Biochemist: Which surface of this bacterial CoA-binding protein does the nanobody cover?

Target: MEVVAVIGASSDTNRYSYKAMEMLEEYGHTPVPVHPREEVVRGVKVTHNLGDLAGQKIDTVTVYVNPAISDKYEKDLIAVNPKRVIFNPGAENPRLEAALAKNGIQVENACTLVLLRTNQF

Starting nanobody: QVQLVESGGGLVQPRGSLRLSCAASGFTEPILHMSWYRQAPGKEREMVSTITGYNGSTNYSDSVKGRFTISRDNAKNTVYLHMNSLKPEDTAVYYCNAFSAKGDPWGQGTQVTVSS

Here is the predicted structure of the unmutated complex.
Amino acid sequence: MEVVAVIGASSDTNRYSYKAMEMLEEYGHTPVPVHPREEVVRGVKVTHNLGDLAGQKIDTVTVYVNPAISDKYEKDLIAVNPKRVIFNPGAENPRLEAALAKNGIQVENACTLVLLRTNQF
Amino acid sequence: QVQLVESGGGLVQPRGSLRLSCAASGFTEPILHMSWYRQAPGKEREMVSTITGYNGSTNYSDSVKGRFTISRDNAKNTVYLHMNSLKPEDTAVYYCNAFSAKGDPWGQGTQVTVSS
């Protein structure tokens, strides 16, 4: 079971990132919501700055924000040094993916919900 | 309301072919993933084939690789299972499943019987 940071986690139940928080819990993972302004998502205190997770064991980061936003996370993603980063549909960021891969971080373009549902997470 | 309607099952001789269809309607969210499963008498339901909605990636169980093909018609919101080189072991009720952020309903199933 993994510790999974969710970039763009939202308390809006209509968002895929909310469903990702829910499904990660259901599948026995520990989701860590990351958002600059949210306070709590599904009862979990939100981390406002991704860099605050450096030094913790984060297995996977899943990205639900567009490239203009995710570009801003490059330094912190490298510092957190997860085993992999998943870019969900619509969040693909080829430049950031290349930078992460250069730093030894695995990258994957996939839907986190589908990976969980199909036991491929 | 969400519906999945399977069709195309029936009785077929060994080495024969059959095409199953699953028509999806009433989904308010994108269908992320569609699947065919099957259940033979006295056995657990098992995955047969899957196709993702967002990039069309397919997967097959080892028992059907090279014989079955899953395909999708986005205009009709329909998925197909083309079954070739059928064997008696393929006899089962075949179920369609669709996964979206709002749920993952199942169809009623369609019987496929391969005579021995």
């Amino acid at each position: 079971m993994e510790v999974v940071a969710v970039i763009g986690a939202s308390s809006d139940t209509n968002r895929y990132s909310y469903k990702a928080m829910e499904m990660l819990e259901e599948y026995g993972h520990t989701p860590v919501p990351v958002h600059p302004r949210e306070e709590v998502v599904r009862g979990v205190k939100v981390t406002h700055n991704l860099g605050d997770l450096a030094g913790q064991k984060i297995d996977t980061v899943t990205v639900y924000v567009n490239p203009a936003i995710s570009d801003k996370y490059e330094k912190d993603l490298i510092a957190v040094n997860p085993k992999r980063v998943i870019f969900n549909p619509g969040a693909e960021n080829p430049r950031l993916e290349a930078a992460l891969a250069k730093n030894g971080i695995q990258v994957e373009n996939a839907c986190t919900l589908v990976l969980l549902r199909t036991n491929q997470f | 309301q969400v519906q999945l309607v399977e069709s195309g099952g029936g009785l077929v001789q060994p080495r024969g072919s059959l095409r199953l269809s699953c028509a999806a309607s009433g989904f308010t969210e994108p269908i992320l993933h569609m699947s065919w499963y099957r259940q033979a008498p006295g056995k657990e339901r098992e995955m047969v084939s899957t196709i993702t909605g967002y990039n069309g990636s397919t997967n097959y169980s080892d028992s059907v690789k090279g014989r079955f093909t899953i395909s999708r018609d986005n205009a009709k919101n329909t998925v197909y299972l083309h079954m070739n080189s059928l064997k008696p072991e393929d006899t089962a009720v075949y179920y369609c499943n669709a996964f979206s952020a709002k749920g993952d309903p199942w169809g009623q199933g369609t019987q496929v019987t391969v005579s021995s």

Structural biologist: A largely helical patch, with target L113, V114, R117 and T118 beside Y16 and M23, bordered by loop residues N14, P89 and C111. Numbering runs sequentially along each chain, not by an antibody scheme. All structures and binding effects here are computed predictions, not laboratory measurements.

Biochemist: Call the best design so far the parent. What does E29N+D104G do to the nanobody?

Structural biologist: E29 in CDR1 grazes target Y16, and D104 in CDR3 forms a salt bridge with target R117. Predicted affinity is lower. The mutant has no reliable pose; losing the charge pair may matter, but neither substitution is isolated.

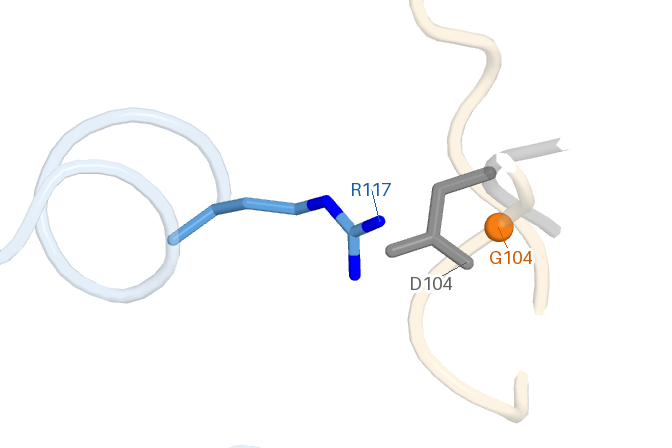
D104G near target R117, with the old side chain gray, the new one orange and the target blue. Each close-up shows one of several predicted models, with close polar atoms joined by dashes; the text counts only contacts that most of the models share.

Biochemist: And A101L, in CDR3?

Structural biologist: A101 rests against target Y16. Predicted affinity is higher, so this becomes the parent. Leucine keeps Y16 and reaches target K19, probably burying more nonpolar surface, although binder F99 loses contact with target V114.

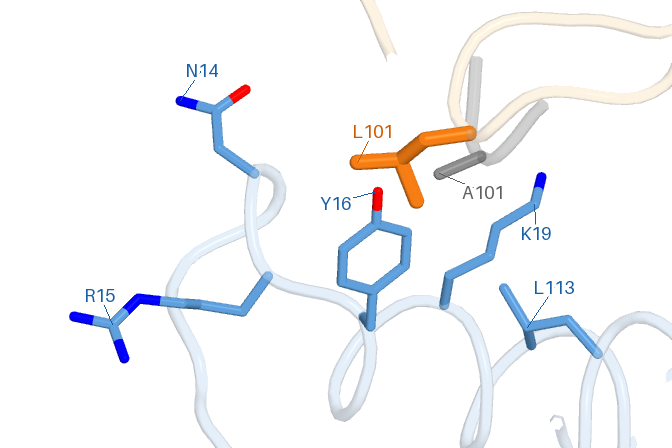
A101L beside target Y16 and K19.

Biochemist: What about K102H next door?

Structural biologist: In this parent, K102 only brushes target N14. Predicted affinity is essentially unchanged, and lysine stays. Histidine hydrogen-bonds to N14, apparently for little net gain.

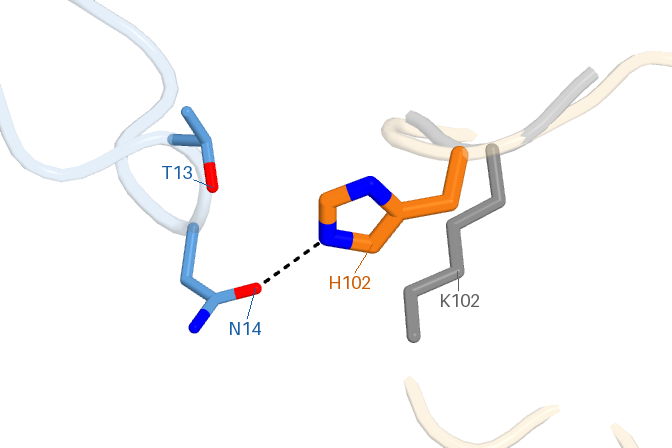
K102H with target T13 and N14.

Biochemist: How does Y54Q fare?

Structural biologist: Y54 in CDR2 lies against target P89, C111 and V114 and hydrogen-bonds to the C111 backbone. The mutant is far less likely to bind, by the model. Its placement is uncertain, but glutamine presumably cannot replace the ring's broad packing surface.

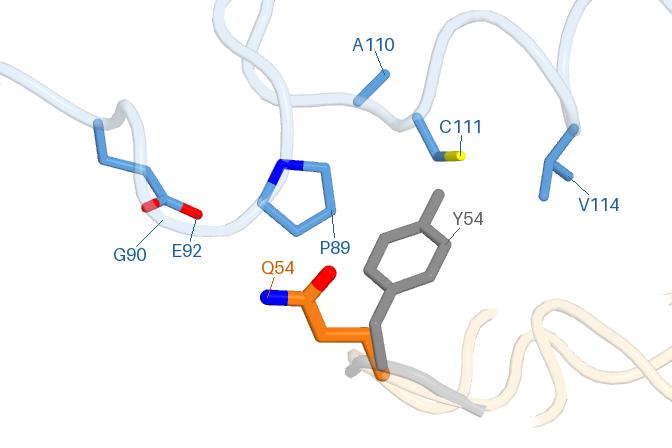
Y54Q near target P89, C111 and V114.

Biochemist: And N97Y+K102Y?

Structural biologist: N97 in CDR3 hydrogen-bonds to target R117, while K102 skims target N14. Predicted affinity is much lower, with no dependable pose. Tyrosine might crowd R117, though either substitution could be responsible.

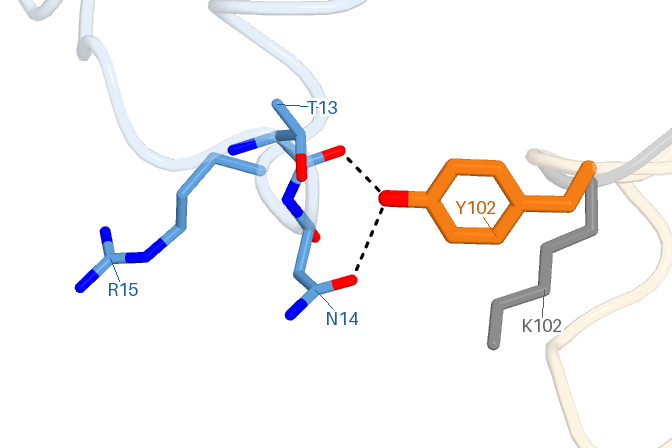
K102Y beside target T13, N14 and R15.

Biochemist: What happens with F99Y?

Structural biologist: F99 in CDR3 contacts target M23, L113 and R117. The substitution lowers predicted affinity. Tyrosine retains only R117, to which binder H33 gains a hydrogen bond. The added hydroxyl probably suits the greasy M23 and L113 surface poorly.

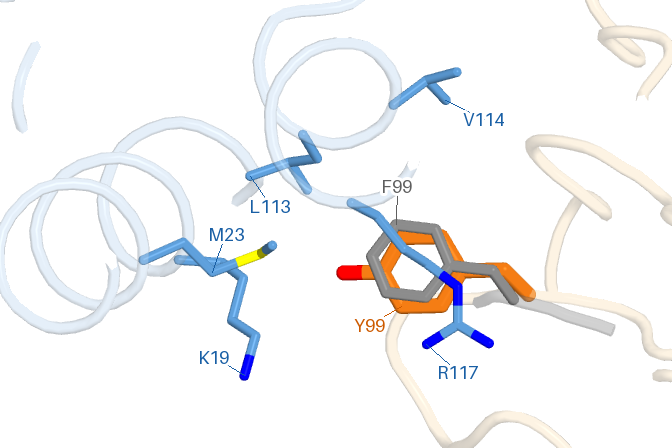
F99Y among target M23, L113 and R117.

Biochemist: And L32Q, in CDR1?

Structural biologist: L32 sits against target Y16 and L113. By the model, binding is much less likely. No convincing pose emerges; a polar amide plausibly matches these hydrophobic neighbours badly.

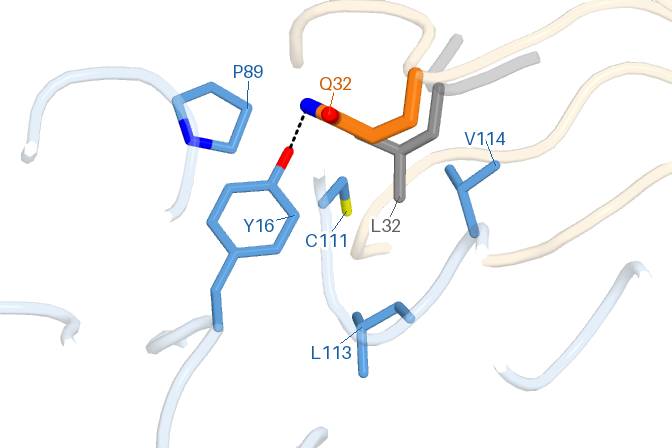
L32Q near target Y16 and L113.

Biochemist: What does Y54W do?

Structural biologist: It replaces the tyrosine touching target P89, C111 and V114. Predicted affinity is lower, and the pose is unresolved. Aromatic character alone seems insufficient, perhaps because tryptophan is bulkier and lacks the hydroxyl.

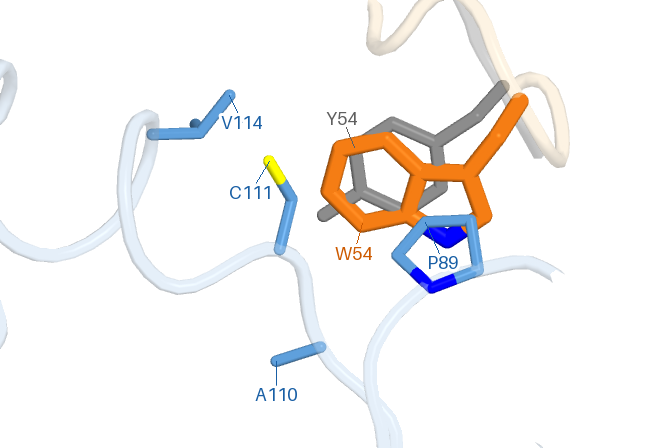
Y54W with target P89, C111 and V114.

Biochemist: And Y54K?

Structural biologist: The same packing and backbone hydrogen bond are at stake. This mutant is less likely to bind, by the model, and cannot be placed reliably. A flexible, charged chain is probably a poor substitute for a flat ring.

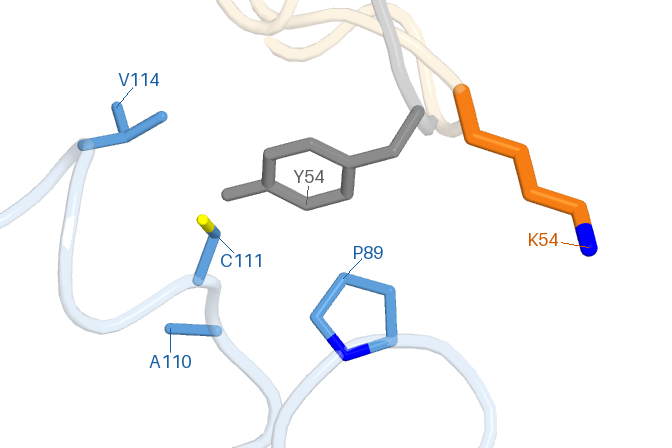
Y54K beside target P89, C111 and V114.

Biochemist: How about P30F?

Structural biologist: P30 in CDR1 scarcely reaches target Y16. Predicted affinity stays about level, so the parent is kept. Phenylalanine makes the same marginal contact, suggesting a peripheral position.

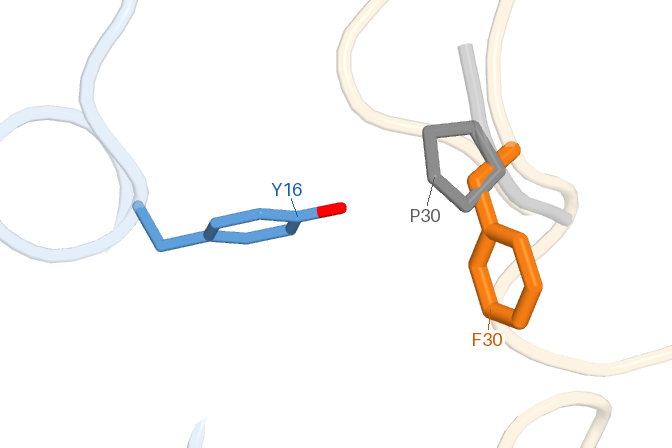
P30F near target Y16.

Biochemist: What comes of H33W?

Structural biologist: H33 in CDR1 leans on target V114 and T118. Predicted affinity is far lower. With no trustworthy pose, I can only suspect that tryptophan is too large here.

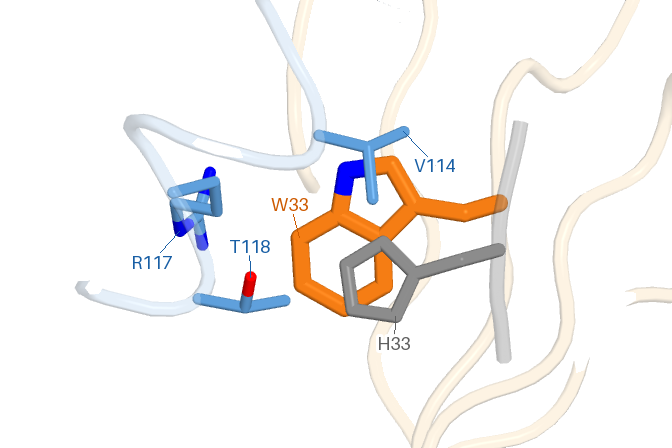
H33W with target V114, R117 and T118.

Biochemist: And Y54N+D104N?

Structural biologist: Y54 covers target P89, C111 and V114, and D104 pairs with target R117. The model makes this mutant much less likely to bind and leaves its placement uncertain. Removing both ring and charge may weaken two anchors, in unknown proportions.

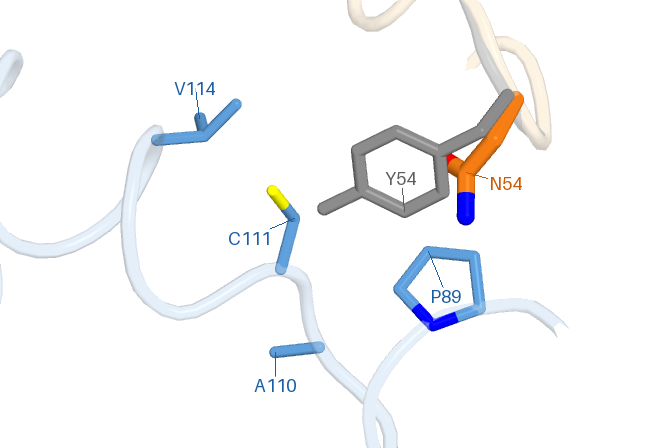
Y54N laid onto the parent's pose, near target P89, C111 and V114.

Biochemist: What about H33L?

Structural biologist: Again the histidine against target V114 and T118 is replaced. Predicted affinity is much higher, and H33L joins A101L in the parent. Leucine contacts just V114, so added contacts don't explain the gain. A moderately sized aliphatic chain may fit the valine better than polar histidine or bulky tryptophan.

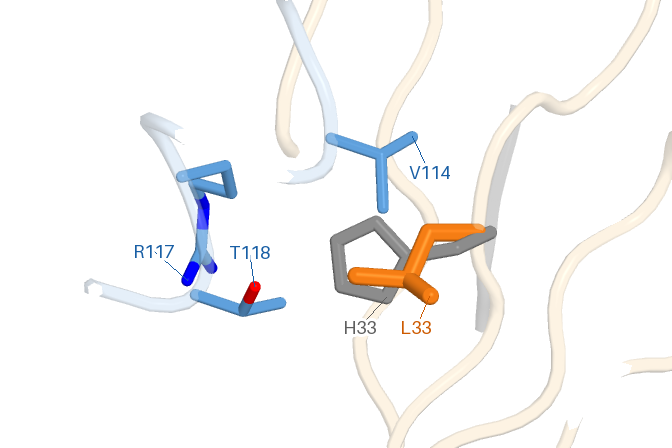
H33L beside target V114, R117 and T118.

Biochemist: And T52D+K102H?

Structural biologist: T52 in CDR2 lightly touches target V114, as K102 does target N14. The pair is more likely to bind, by the model, and both are carried forward. D52 settles against V114, while H102 packs against N14 and hydrogen-bonds to it and to the target T13 backbone.

Elsewhere, binder L33 gains target R117, and binder L101 gains N14. Binder Y54 trades its target C111 contacts for a hydrogen bond to target E92, and binder Y37 loses one to R117. K102H alone is neutral in an earlier parent, so the benefit could come from T52D, the combination or the changed background.

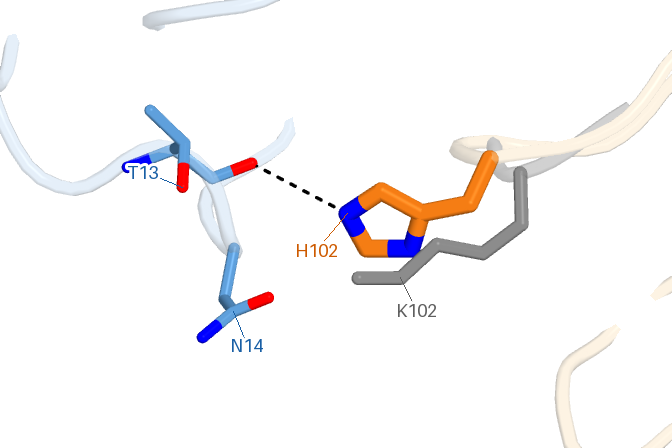
K102H near target T13 and N14.

Biochemist: How does Y54L+N97Y compare?

Structural biologist: Y54 now lies on target P89 and A110 and hydrogen-bonds to E92; N97 bonds to target R117. Predicted affinity is far lower. Y97 still hydrogen-bonds to R117, whereas L54 keeps only P89. Those losses may contribute, but so may the bulk of Y97.

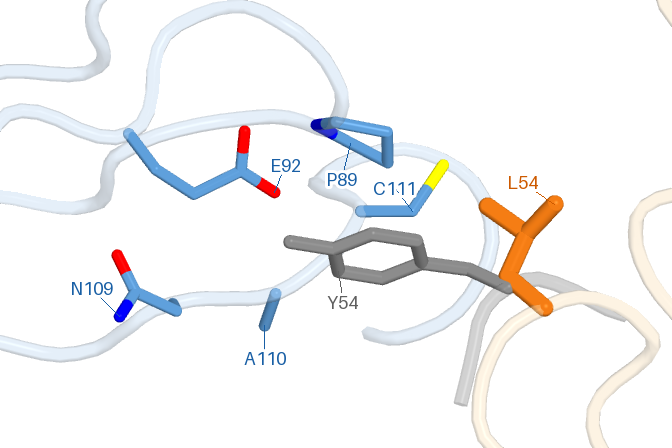
Y54L with target P89, E92 and A110.

Biochemist: And L32K?

Structural biologist: L32 nestles among target Y16, C111 and L113. Binding becomes far less likely, by the model. Lysine keeps Y16 and C111 but loses L113. Together with glutamine's result, this suggests the site disfavors polar groups.

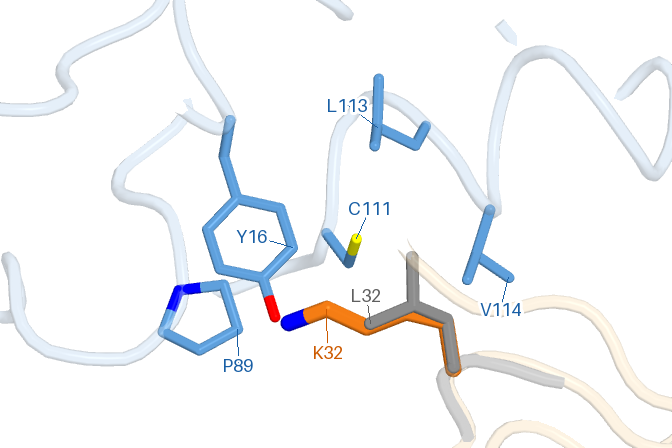
L32K among target Y16, C111 and L113.

Biochemist: What about Y54R+F99Y?

Structural biologist: Y54 engages target P89, A110 and E92, and F99 meets target M23, L113 and R117. Predicted affinity is much lower. The pose shifts: R54 forms a salt bridge with target E108 and a hydrogen bond to the N109 backbone, while Y99 touches target Y16, L113 and V114.

Hydrogen bonds appear from binder Y37 to target R117 and from binder D52 and N55 to target Q120. However, binder L32 loses target Y16 and L113, and binder L33 loses target T118. The new polar contacts apparently cannot repay the lost packing.

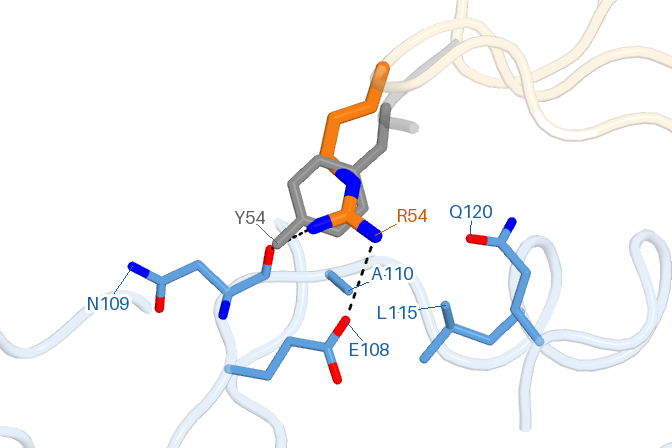
Y54R near target E108, N109 and Q120, with the old binder laid onto the new pose.

Biochemist: And L101Y?

Structural biologist: L101 contacts target N14, Y16 and K19. The mutant has far lower predicted affinity. Tyrosine keeps these, adds target T13 and R15, and hydrogen-bonds to both backbones, but binder H102 loses its hold on N14. The larger ring may displace its neighbour.

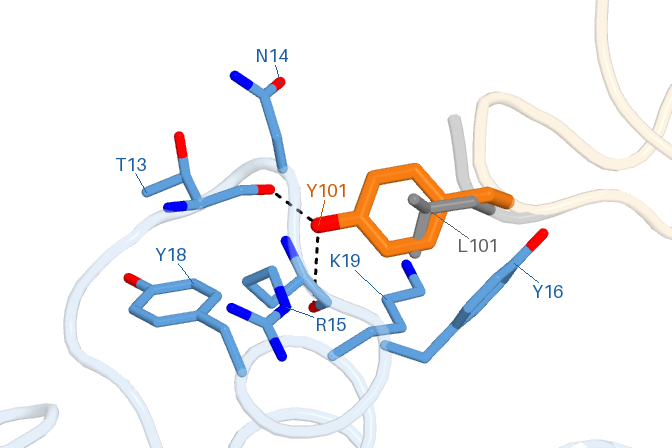
L101Y beside target T13, N14, R15, Y16 and K19.

Biochemist: Which design is best overall?

Structural biologist: The one carrying H33L+T52D+A101L+K102H, with a confidently modelled interface and much higher predicted affinity than the start.

Its sequence: QVQLVESGGGLVQPRGSLRLSCAASGFTEPILLMSWYRQAPGKEREMVSTIDGYNGSTNYSDSVKGRFTISRDNAKNTVYLHMNSLKPEDTAVYYCNAFSLHGDPWGQGTQVTVSS

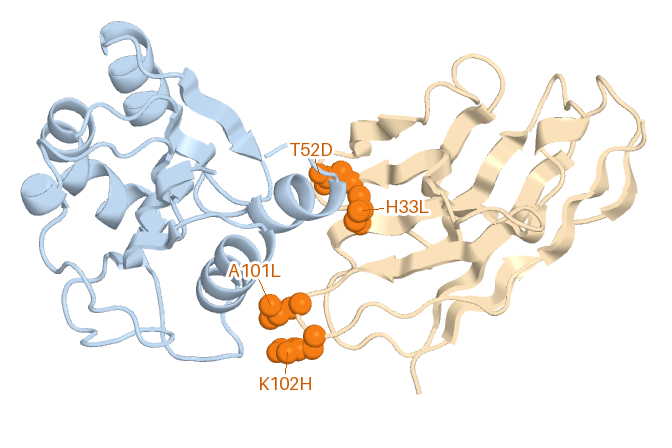
The final complex, with the target pale blue, the binder pale orange and the side chains that differ from the start as orange spheres.

Biochemist: So what does this target want from a binder?

Structural biologist: The predictions favor a hydrophobic centre: binder L32 against target Y16, C111 and L113, binder L33 against target V114, and binder F99 against target M23 and L113. Leucine also suits binder position 101, over target Y16 and K19.

Around that centre, they favor keeping binder Y54 by target P89 and E92, and binder N97 and D104 as polar and acidic partners for target R117, though those two are only changed in double mutants. Binder D52 and H102 are supported as a pair.

They disfavor polar side chains at binder position 32, tryptophan at 33, tyrosine at 99 or 101, and every replacement tried at 54. Extra hydrogen bonds appear a poor trade when they disturb well-fitted packing.